The target is a YolD-like family protein from Chengkuizengella sediminis.

Target sequence: MILPEHKERINDYQYERDRKTKPVLAEEEVNVISQQLSDSILSESEITVELFRAFGQNAFKTGTVIKIDTQLSQIRLEHEDEYEWIKFDDIVGVS

Starting binder sequence: HNHQERERRRQIIQLLLNIIINIIKAIMAKLENGGSKSKAIKMAEYVREMLEDVKEEMEENEEEEDEEEAKKLRKLYENALDLLKELMKELQ

Folding the sequences together gives this model.
Amino acid sequence: MILPEHKERINDYQYERDRKTKPVLAEEEVNVISQQLSDSILSESEITVELFRAFGQNAFKTGTVIKIDTQLSQIRLEHEDEYEWIKFDDIVGVS
Amino acid sequence: HNHQERERRRQIIQLLLNIIINIIKAIMAKLENGGSKSKAIKMAEYVREMLEDVKEEMEENEEEEDEEEAKKLRKLYENALDLLKELMKELQ
Repeated sequence: MILPEHKERINDYQYERDRKTKPVLAEEEVNVISQQLSDSILSESEITVELFRAFGQNAFKTGTVIKIDTQLSQIRLEHEDEYEWIKFDDIVGVS
Repeated sequence: HNHQERERRRQIIQLLLNIIINIIKAIMAKLENGGSKSKAIKMAEYVREMLEDVKEEMEENEEEEDEEEAKKLRKLYENALDLLKELMKELQ
């Protein structure tokens, strides 16, 4: 065994090698996401947004889109009297 | 050079314009089916402000876009503006 570390992950350097790259969305995916966000605003219905995570699995947040901030390019997602602002740049899907 | 950053910015502008267009179309459809005029006026004003903000973002981005991509976004903006004008006429 000349490379004893090739079988094992070690500390933070191996963790950084697993860093994912944010996908570039196809135009059709952008259109679908825009439709789903629009439907949430218009129908006051809950949706689940998929958020890119550089490490581990992507996050999923459920709520109703109640506001869009165009200058900061983010949506306000509200669920059970709590809210959070989510950047469009982090959104990779809606369901 | 930040090609990927400009492409993401272009996609965000496109996404916002699509949302604006979808909302305007939905307001017009609700009005045709007897929906609340008061609610439609509030949403139309909100969308108008969004469209003004997106126009500023689009114009800032155009200075660094190639001519063909800038033309696509401008055409999408003009479509949104035409729909907004049609909606405002219906709300009179």

All structures and outcomes described here are computed predictions, not measurements, and real binding may differ.

## Step 1: Position 4

Swapping the binder's Q to R at position 4 is flagged as possibly neutral for predicted affinity. The glutamine has no lasting contact with the target, and the longer arginine only grazes target T21 and V24. The starting design remains the incumbent.

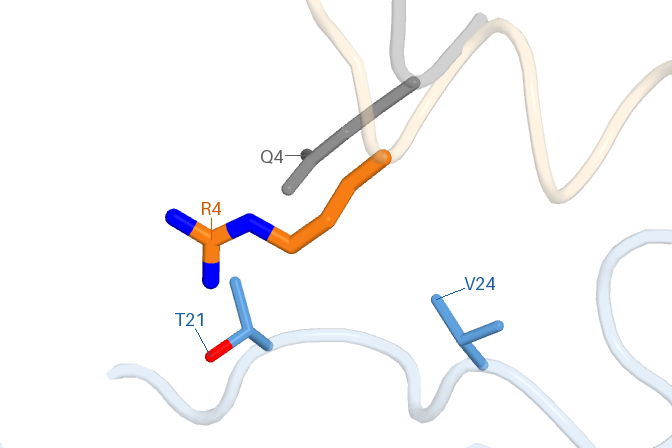
Q to R at position 4, with the old side chain in gray, the new in orange, and target T21 and V24 in blue. Each close-up shows one of several predicted models, with close polar atoms joined by dashes; the text counts only contacts that most of the models share.

## Step 2: Positions 7, 11 and 15

If tested together, E to Y at position 7, Q to P at 11 and L to M at 15 are expected to come out level with the incumbent, which stays. Y7 loses a marginal contact with target V24, and proline gives up a hydrogen bond to the target's L25 backbone. Methionine preserves leucine's contacts and adds target V30, which may compensate, as may a new salt bridge from binder K72 to target E27.

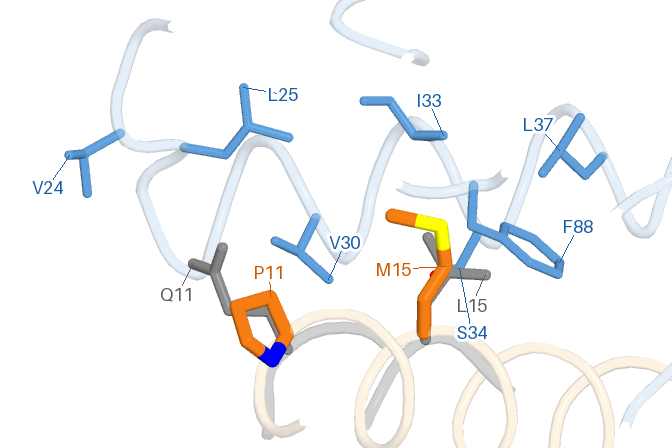
L to M at position 15 and Q to P at 11, with target L25, V30, I33 and F88.

## Step 3: Positions 14, 19 and 26

The variant with Q to K at position 14, I to N at 19 and A to Y at 26 greatly underperforms the incumbent in predicted binding. It cannot be placed reliably on the target, so its contacts are unknown. One plausible cause is the polar asparagine, replacing an isoleucine that lies against the target's hydrophobic L37, I68 and F88.

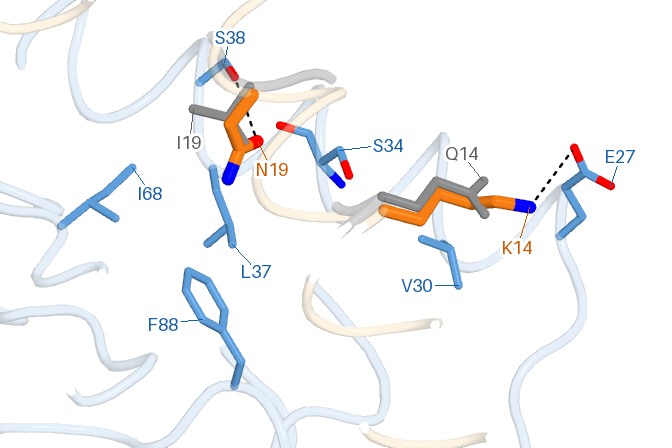
I to N at position 19 and Q to K at 14, with target E27, L37, I68 and F88.

## Step 4: Position 23

I to V at position 23 is flagged for a possible loss of predicted affinity. Both side chains rest against target L42, but valine is one carbon smaller and presumably fills the space less completely.

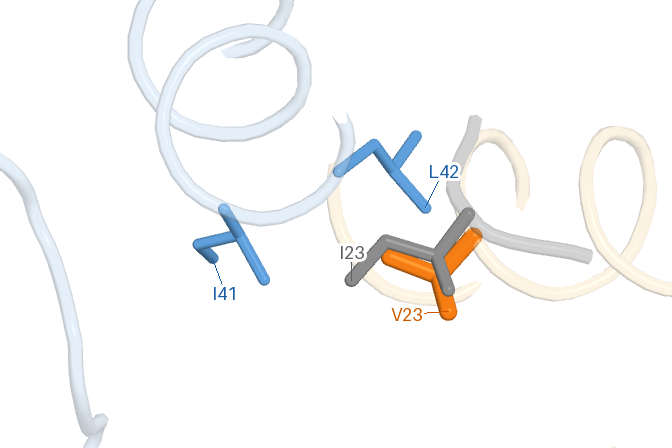
I to V at position 23, with target I41 and L42.

## Step 5: Positions 8, 26 and 46

A test of R to H at position 8, A to I at 26 and Y to H at 46 is expected to put the variant far behind the incumbent. H8 meets target K22 but lacks arginine's salt bridge to target D89, and H46 loses tyrosine's hydrogen bond to the target's I68 backbone. Position 26 still touches target L42, while binder N22 leaves target S38. The lost polar contacts may share the blame.

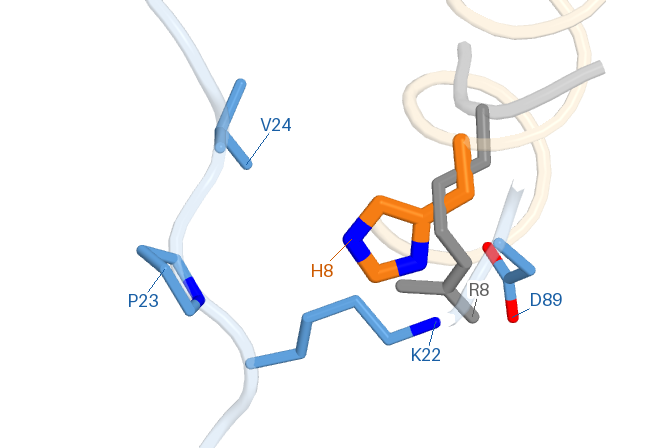
R to H at position 8, with target K22 and D89.

## Step 6: Position 15

With L to R at position 15, modelled binding falls far below the incumbent's. Leucine sits among target I33, S34 and F88, whereas arginine lies against target V30 and bonds to the F88 backbone. That bond seems a poor return for bringing a charge into a largely hydrophobic site.

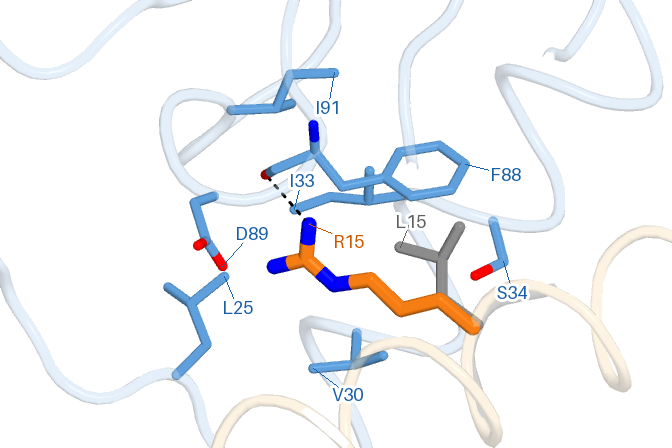
L to R at position 15, with target V30, I33, S34 and F88.

## Step 7: Position 18

N to K at position 18 registers as a possible gain in predicted affinity. Lysine retains the hydrogen bond to target N31, exchanges contact with target S34 for V30, and forms a salt bridge with target E27. Binder R8 also gains bonds to the target backbone at F88, D89 and I91, so the benefit may be partly indirect. This variant becomes the incumbent.

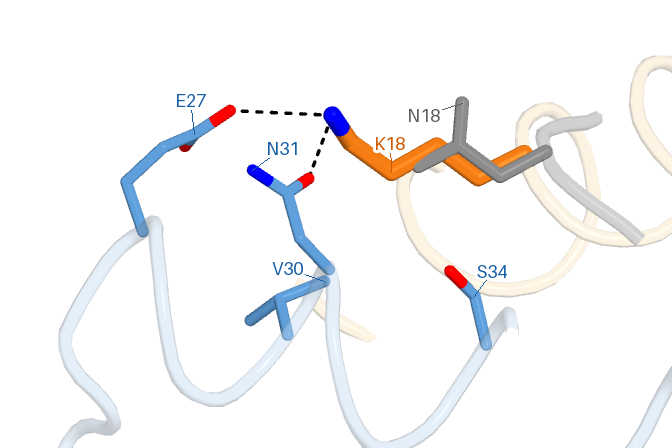
N to K at position 18, with target E27, V30, N31 and S34.

## Step 8: Positions 18, 23 and 30

Together, K to F at position 18, I to L at 23 and K to V at 30 are expected to trail the incumbent by a wide margin. F18 touches target E27 but cannot pair with its charge, and L23 shifts from target L42 to S38. Position 30 stays marginal, while binder R8 loses its new backbone bonds. No swap can be singled out.

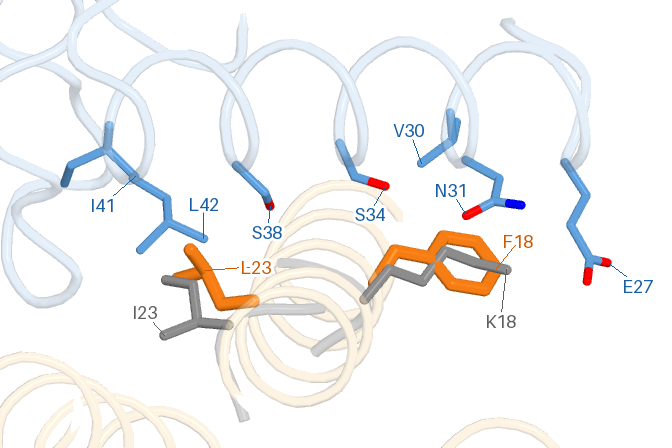
K to F at position 18 and I to L at 23, with target E27, N31, S38 and L42.

## Step 9: Position 23

The variant with I to W at position 23 greatly underperforms the incumbent in computed binding. Tryptophan keeps target L42 and adds I41, so the contacts alone do not explain the loss. Since valine also fares worse, the site probably requires a particular size and shape.

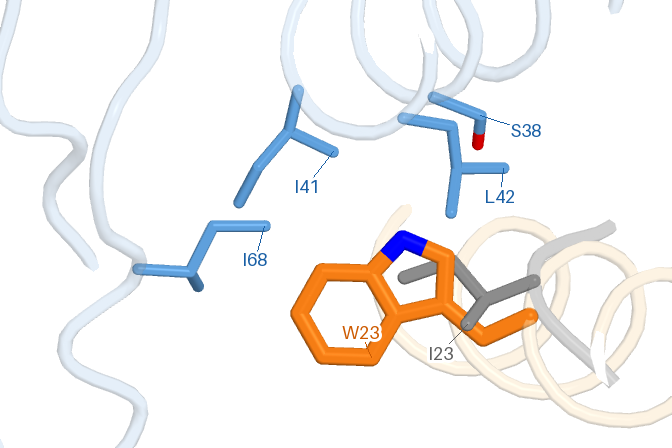
I to W at position 23, with target I41 and L42.

## Step 10: Positions 12, 14 and 18

I to K at position 12, Q to Y at 14 and K to N at 18 are jointly flagged for a possibly large loss of predicted affinity. K12 leaves target F88 and D89 for S73, and N18 gives up the salt bridge to target E27. Y14 hydrogen-bonds to target E27 and N31, apparently without offsetting the lost hydrophobic and charged contacts.

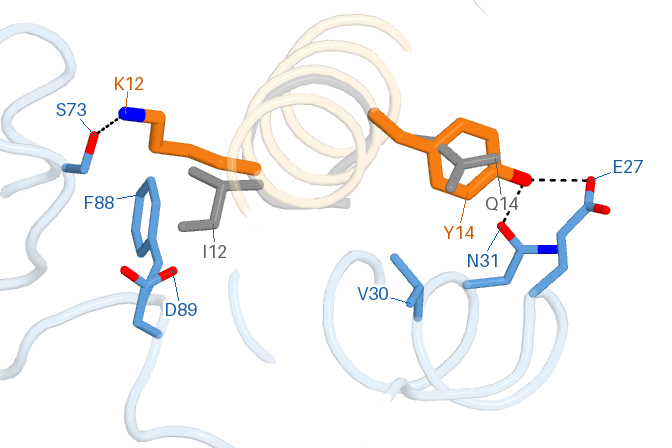
I to K at position 12 and Q to Y at 14, with target E27, N31, S73 and F88.

## Step 11: Positions 30, 46 and 53

If K to S at position 30, Y to F at 46 and D to E at 53 are tested, they are predicted to finish far behind the incumbent. Neither S30 nor F46 holds a target contact, though E53 preserves the hydrogen bond to target T70. Removing tyrosine's hydroxyl, and with it the bond to the target's I68 backbone, plausibly contributes.

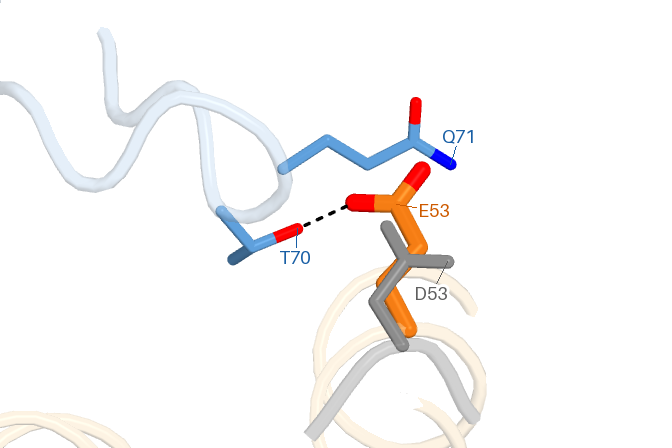
D to E at position 53, with target T70 and Q71.

## Step 12: Positions 14, 18 and 46

With Q to H at position 14, K to L at 18 and Y to W at 46, predicted binding parallels that of the incumbent, which is retained. H14 moves from target V30 to E27, and L18 lies along target N31 and S34 without lysine's polar bonds. W46 trades a backbone hydrogen bond for contact with target I41 and I68. Added nonpolar contact may balance the lost bonds.

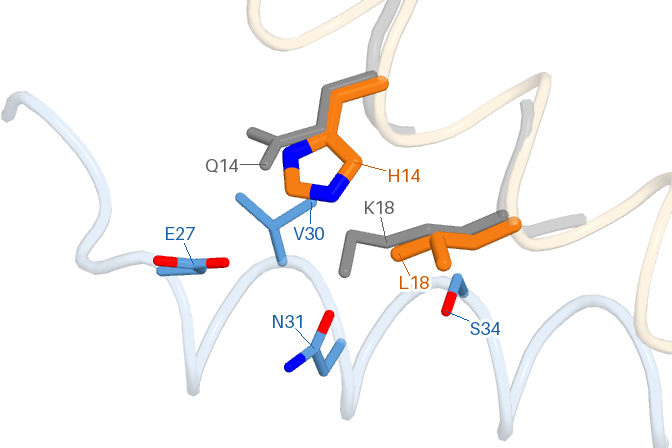
K to L at position 18 and Q to H at 14, with target E27, V30, N31 and S34.

## Step 13: Positions 7, 11 and 30

E to L at position 7, Q to N at 11 and K to R at 30 are flagged for a possible gain in predicted affinity. Leucine gives target V24 a nonpolar partner, and binder Q4 and R8 also settle against that valine, although R8 loses its bonds to the target's F88 and D89 backbone. N11 preserves the bond to the target's L25 backbone. Where lysine only skims target L42, R30 lies against it and bonds to its backbone. The contributions cannot be separated, and all three swaps enter the new incumbent.

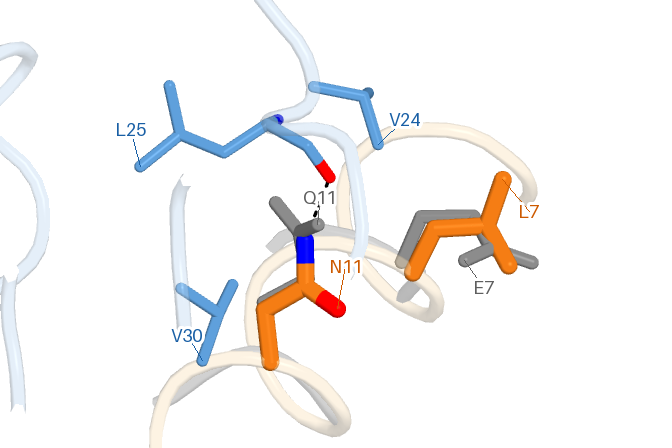
Q to N at position 11 and E to L at 7, with target V24, L25 and V30.

## Step 14: Positions 7, 8 and 19

L to F at position 7, R to Q at 8 and I to F at 19 are expected to come out far behind the incumbent. F7 loses target V24, neutral Q8 cannot form the salt bridge to target D89, and F19 exchanges target S34 and F88 for S38. Binder Q4 and N11 also lose contacts, suggesting that this end of the first helix loosens.

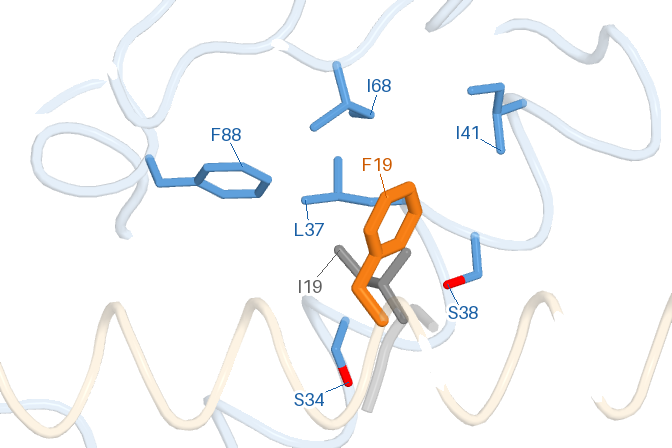
I to F at position 19, with target L37, S38, I68 and F88.

## Step 15: Positions 23, 46 and 50

The variant with I to T at position 23, Y to Q at 46 and M to L at 50 falls far short of the incumbent in modelled binding. The small, polar T23 loses target L42, and Q46 no longer engages target I68. L50 keeps methionine's contacts with target I68 and T70, making the other swaps the likelier causes.

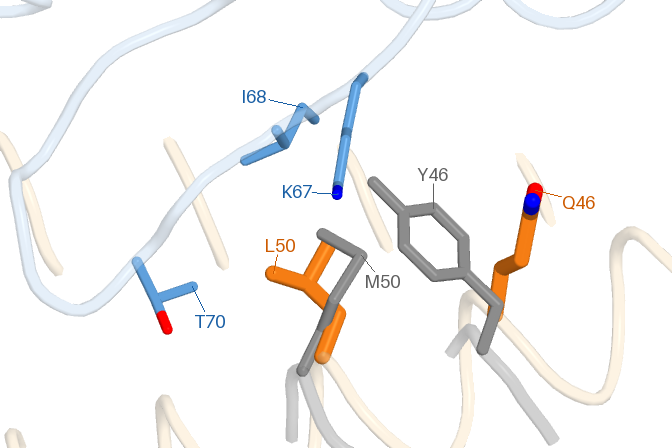
M to L at position 50 and Y to Q at 46, with target K67, I68 and T70.

## Step 16: Positions 4, 30 and 50

For Q to N at position 4, R to S at 30 and M to F at 50, the prediction signals a possibly large affinity loss. N4 still meets target V24, but the short S30 loses target L42. The rigid F50 only brushes target I68 and T70, and binder Y46 loses its backbone bond, suggesting a poorer fit along the second helix.

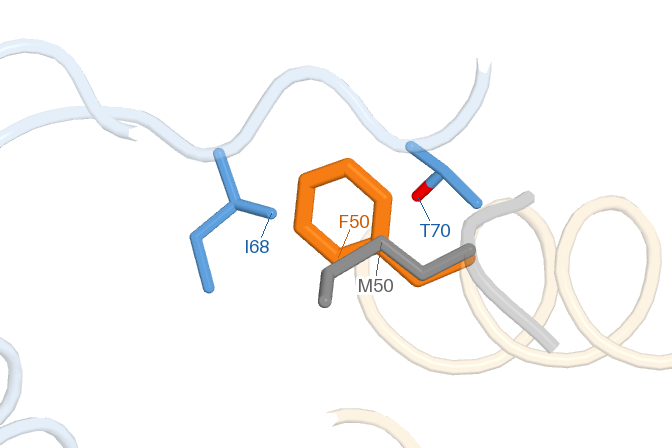
M to F at position 50, with target I68 and T70.

## Step 17: Positions 4, 12 and 18

If tested, Q to R at position 4, I to V at 12 and K to N at 18 are expected to finish level with the incumbent, so none is kept. R4 adds a bond to the target's K22 backbone, V12 retains target F88 but not D89, and N18 bonds to target N31 and S34. Lysine 18 has no salt bridge to target E27 in this incumbent, which may make it easier to replace.

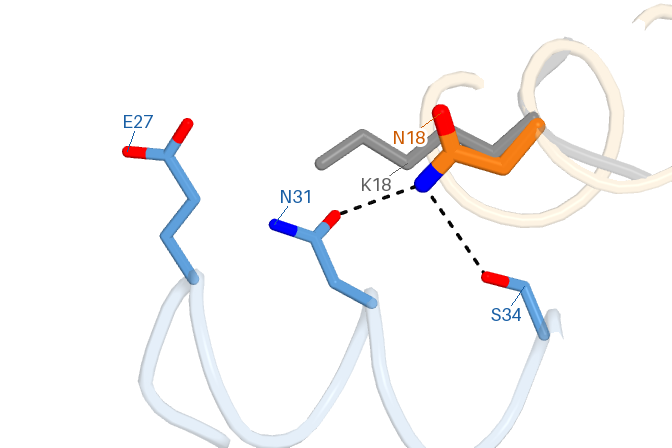
K to N at position 18, with target E27, N31 and S34.

## Step 18: Positions 8, 15 and 18

The variant with R to E at position 8, L to H at 15 and K to R at 18 greatly underperforms the incumbent in predicted binding. E8 disengages, plausibly repelled by target D89, and the more polar H15 keeps target V30 but loses I33, S34 and F88. A salt bridge from R18 to target E27 does not rescue the combination.

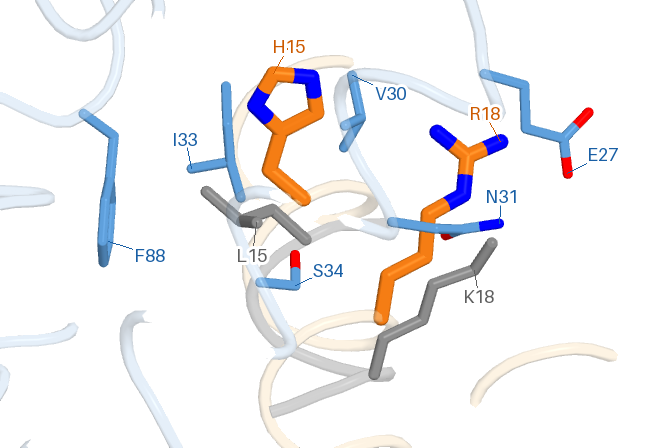
L to H at position 15 and K to R at 18, with target E27, V30, I33 and F88.

## Step 19: Position 4

Q to R at position 4, made alone on the present incumbent, is flagged as possibly neutral for predicted affinity and is not kept. Arginine maintains contact with target V24 and adds a bond to the target's K22 backbone, which may count for little at the edge of the interface.

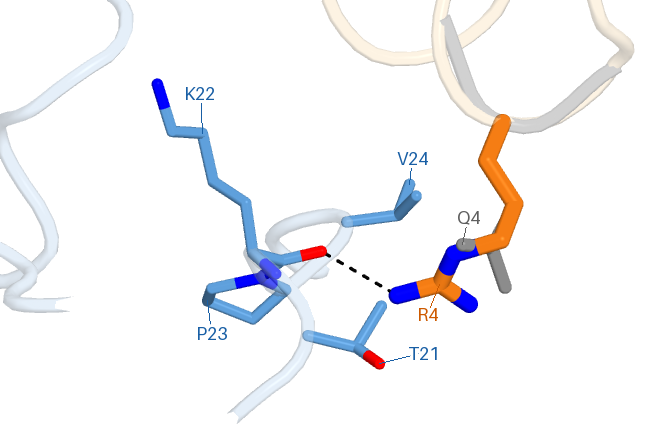
Q to R at position 4, with target K22 and V24.

## The final design and the target's preferences

The best design is that of step 13, predicted to bind far better than the start. It carries E to L at position 7, Q to N at 11, N to K at 18 and K to R at 30.

Final binder sequence: HNHQERLRRRNIIQLLLKIIINIIKAIMARLENGGSKSKAIKMAEYVREMLEDVKEEMEENEEEEDEEEAKKLRKLYENALDLLKELMKELQ

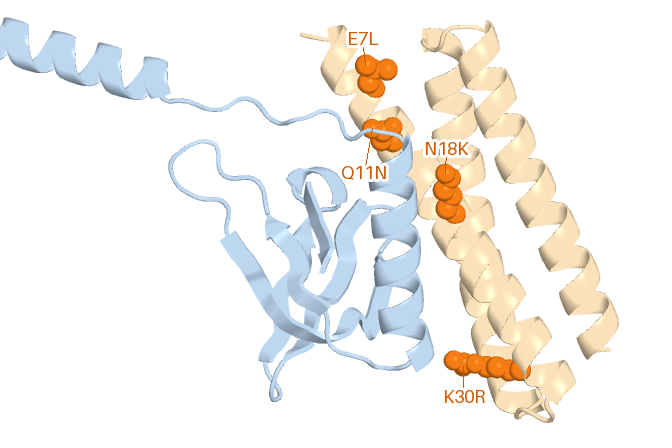
The final complex, with the target in pale blue, the binder in pale orange and the side chains that differ from the start as orange spheres.

The predictions favor a stripe of aliphatic side chains along the binder's first helix. I12, L15, L16 and I19 surround target F88, with I19 also reaching target L37 and I68, while binder I23 and A26 meet target L42. Single swaps argue against arginine at 15 and against either valine or tryptophan at 23. Combined swaps suggest, less firmly, that valine at 12 and methionine at 15 are tolerated, whereas polar residues in the stripe and phenylalanine at 19 are best avoided.

Around this stripe, the predictions favor arginine at 8 to pair with target D89, and lysine at 18 near target E27 and N31, although asparagine and leucine can substitute at 18 in some combinations. Leucine at 7 against target V24, asparagine at 11 by the target's L25 backbone and arginine at 30 against target L42 are favored as a group. Arginine at 4 offers no predicted advantage.

On the second helix, the favored arrangement has flexible methionine at 50 and aspartate at 53 beside target T70, with an aromatic residue at 46 that engages target I68, through a hydrogen bond as tyrosine does or perhaps through bulk as tryptophan does. Every combination that replaces R8 or detaches position 46 is predicted to bind far worse, so both contacts appear worth preserving.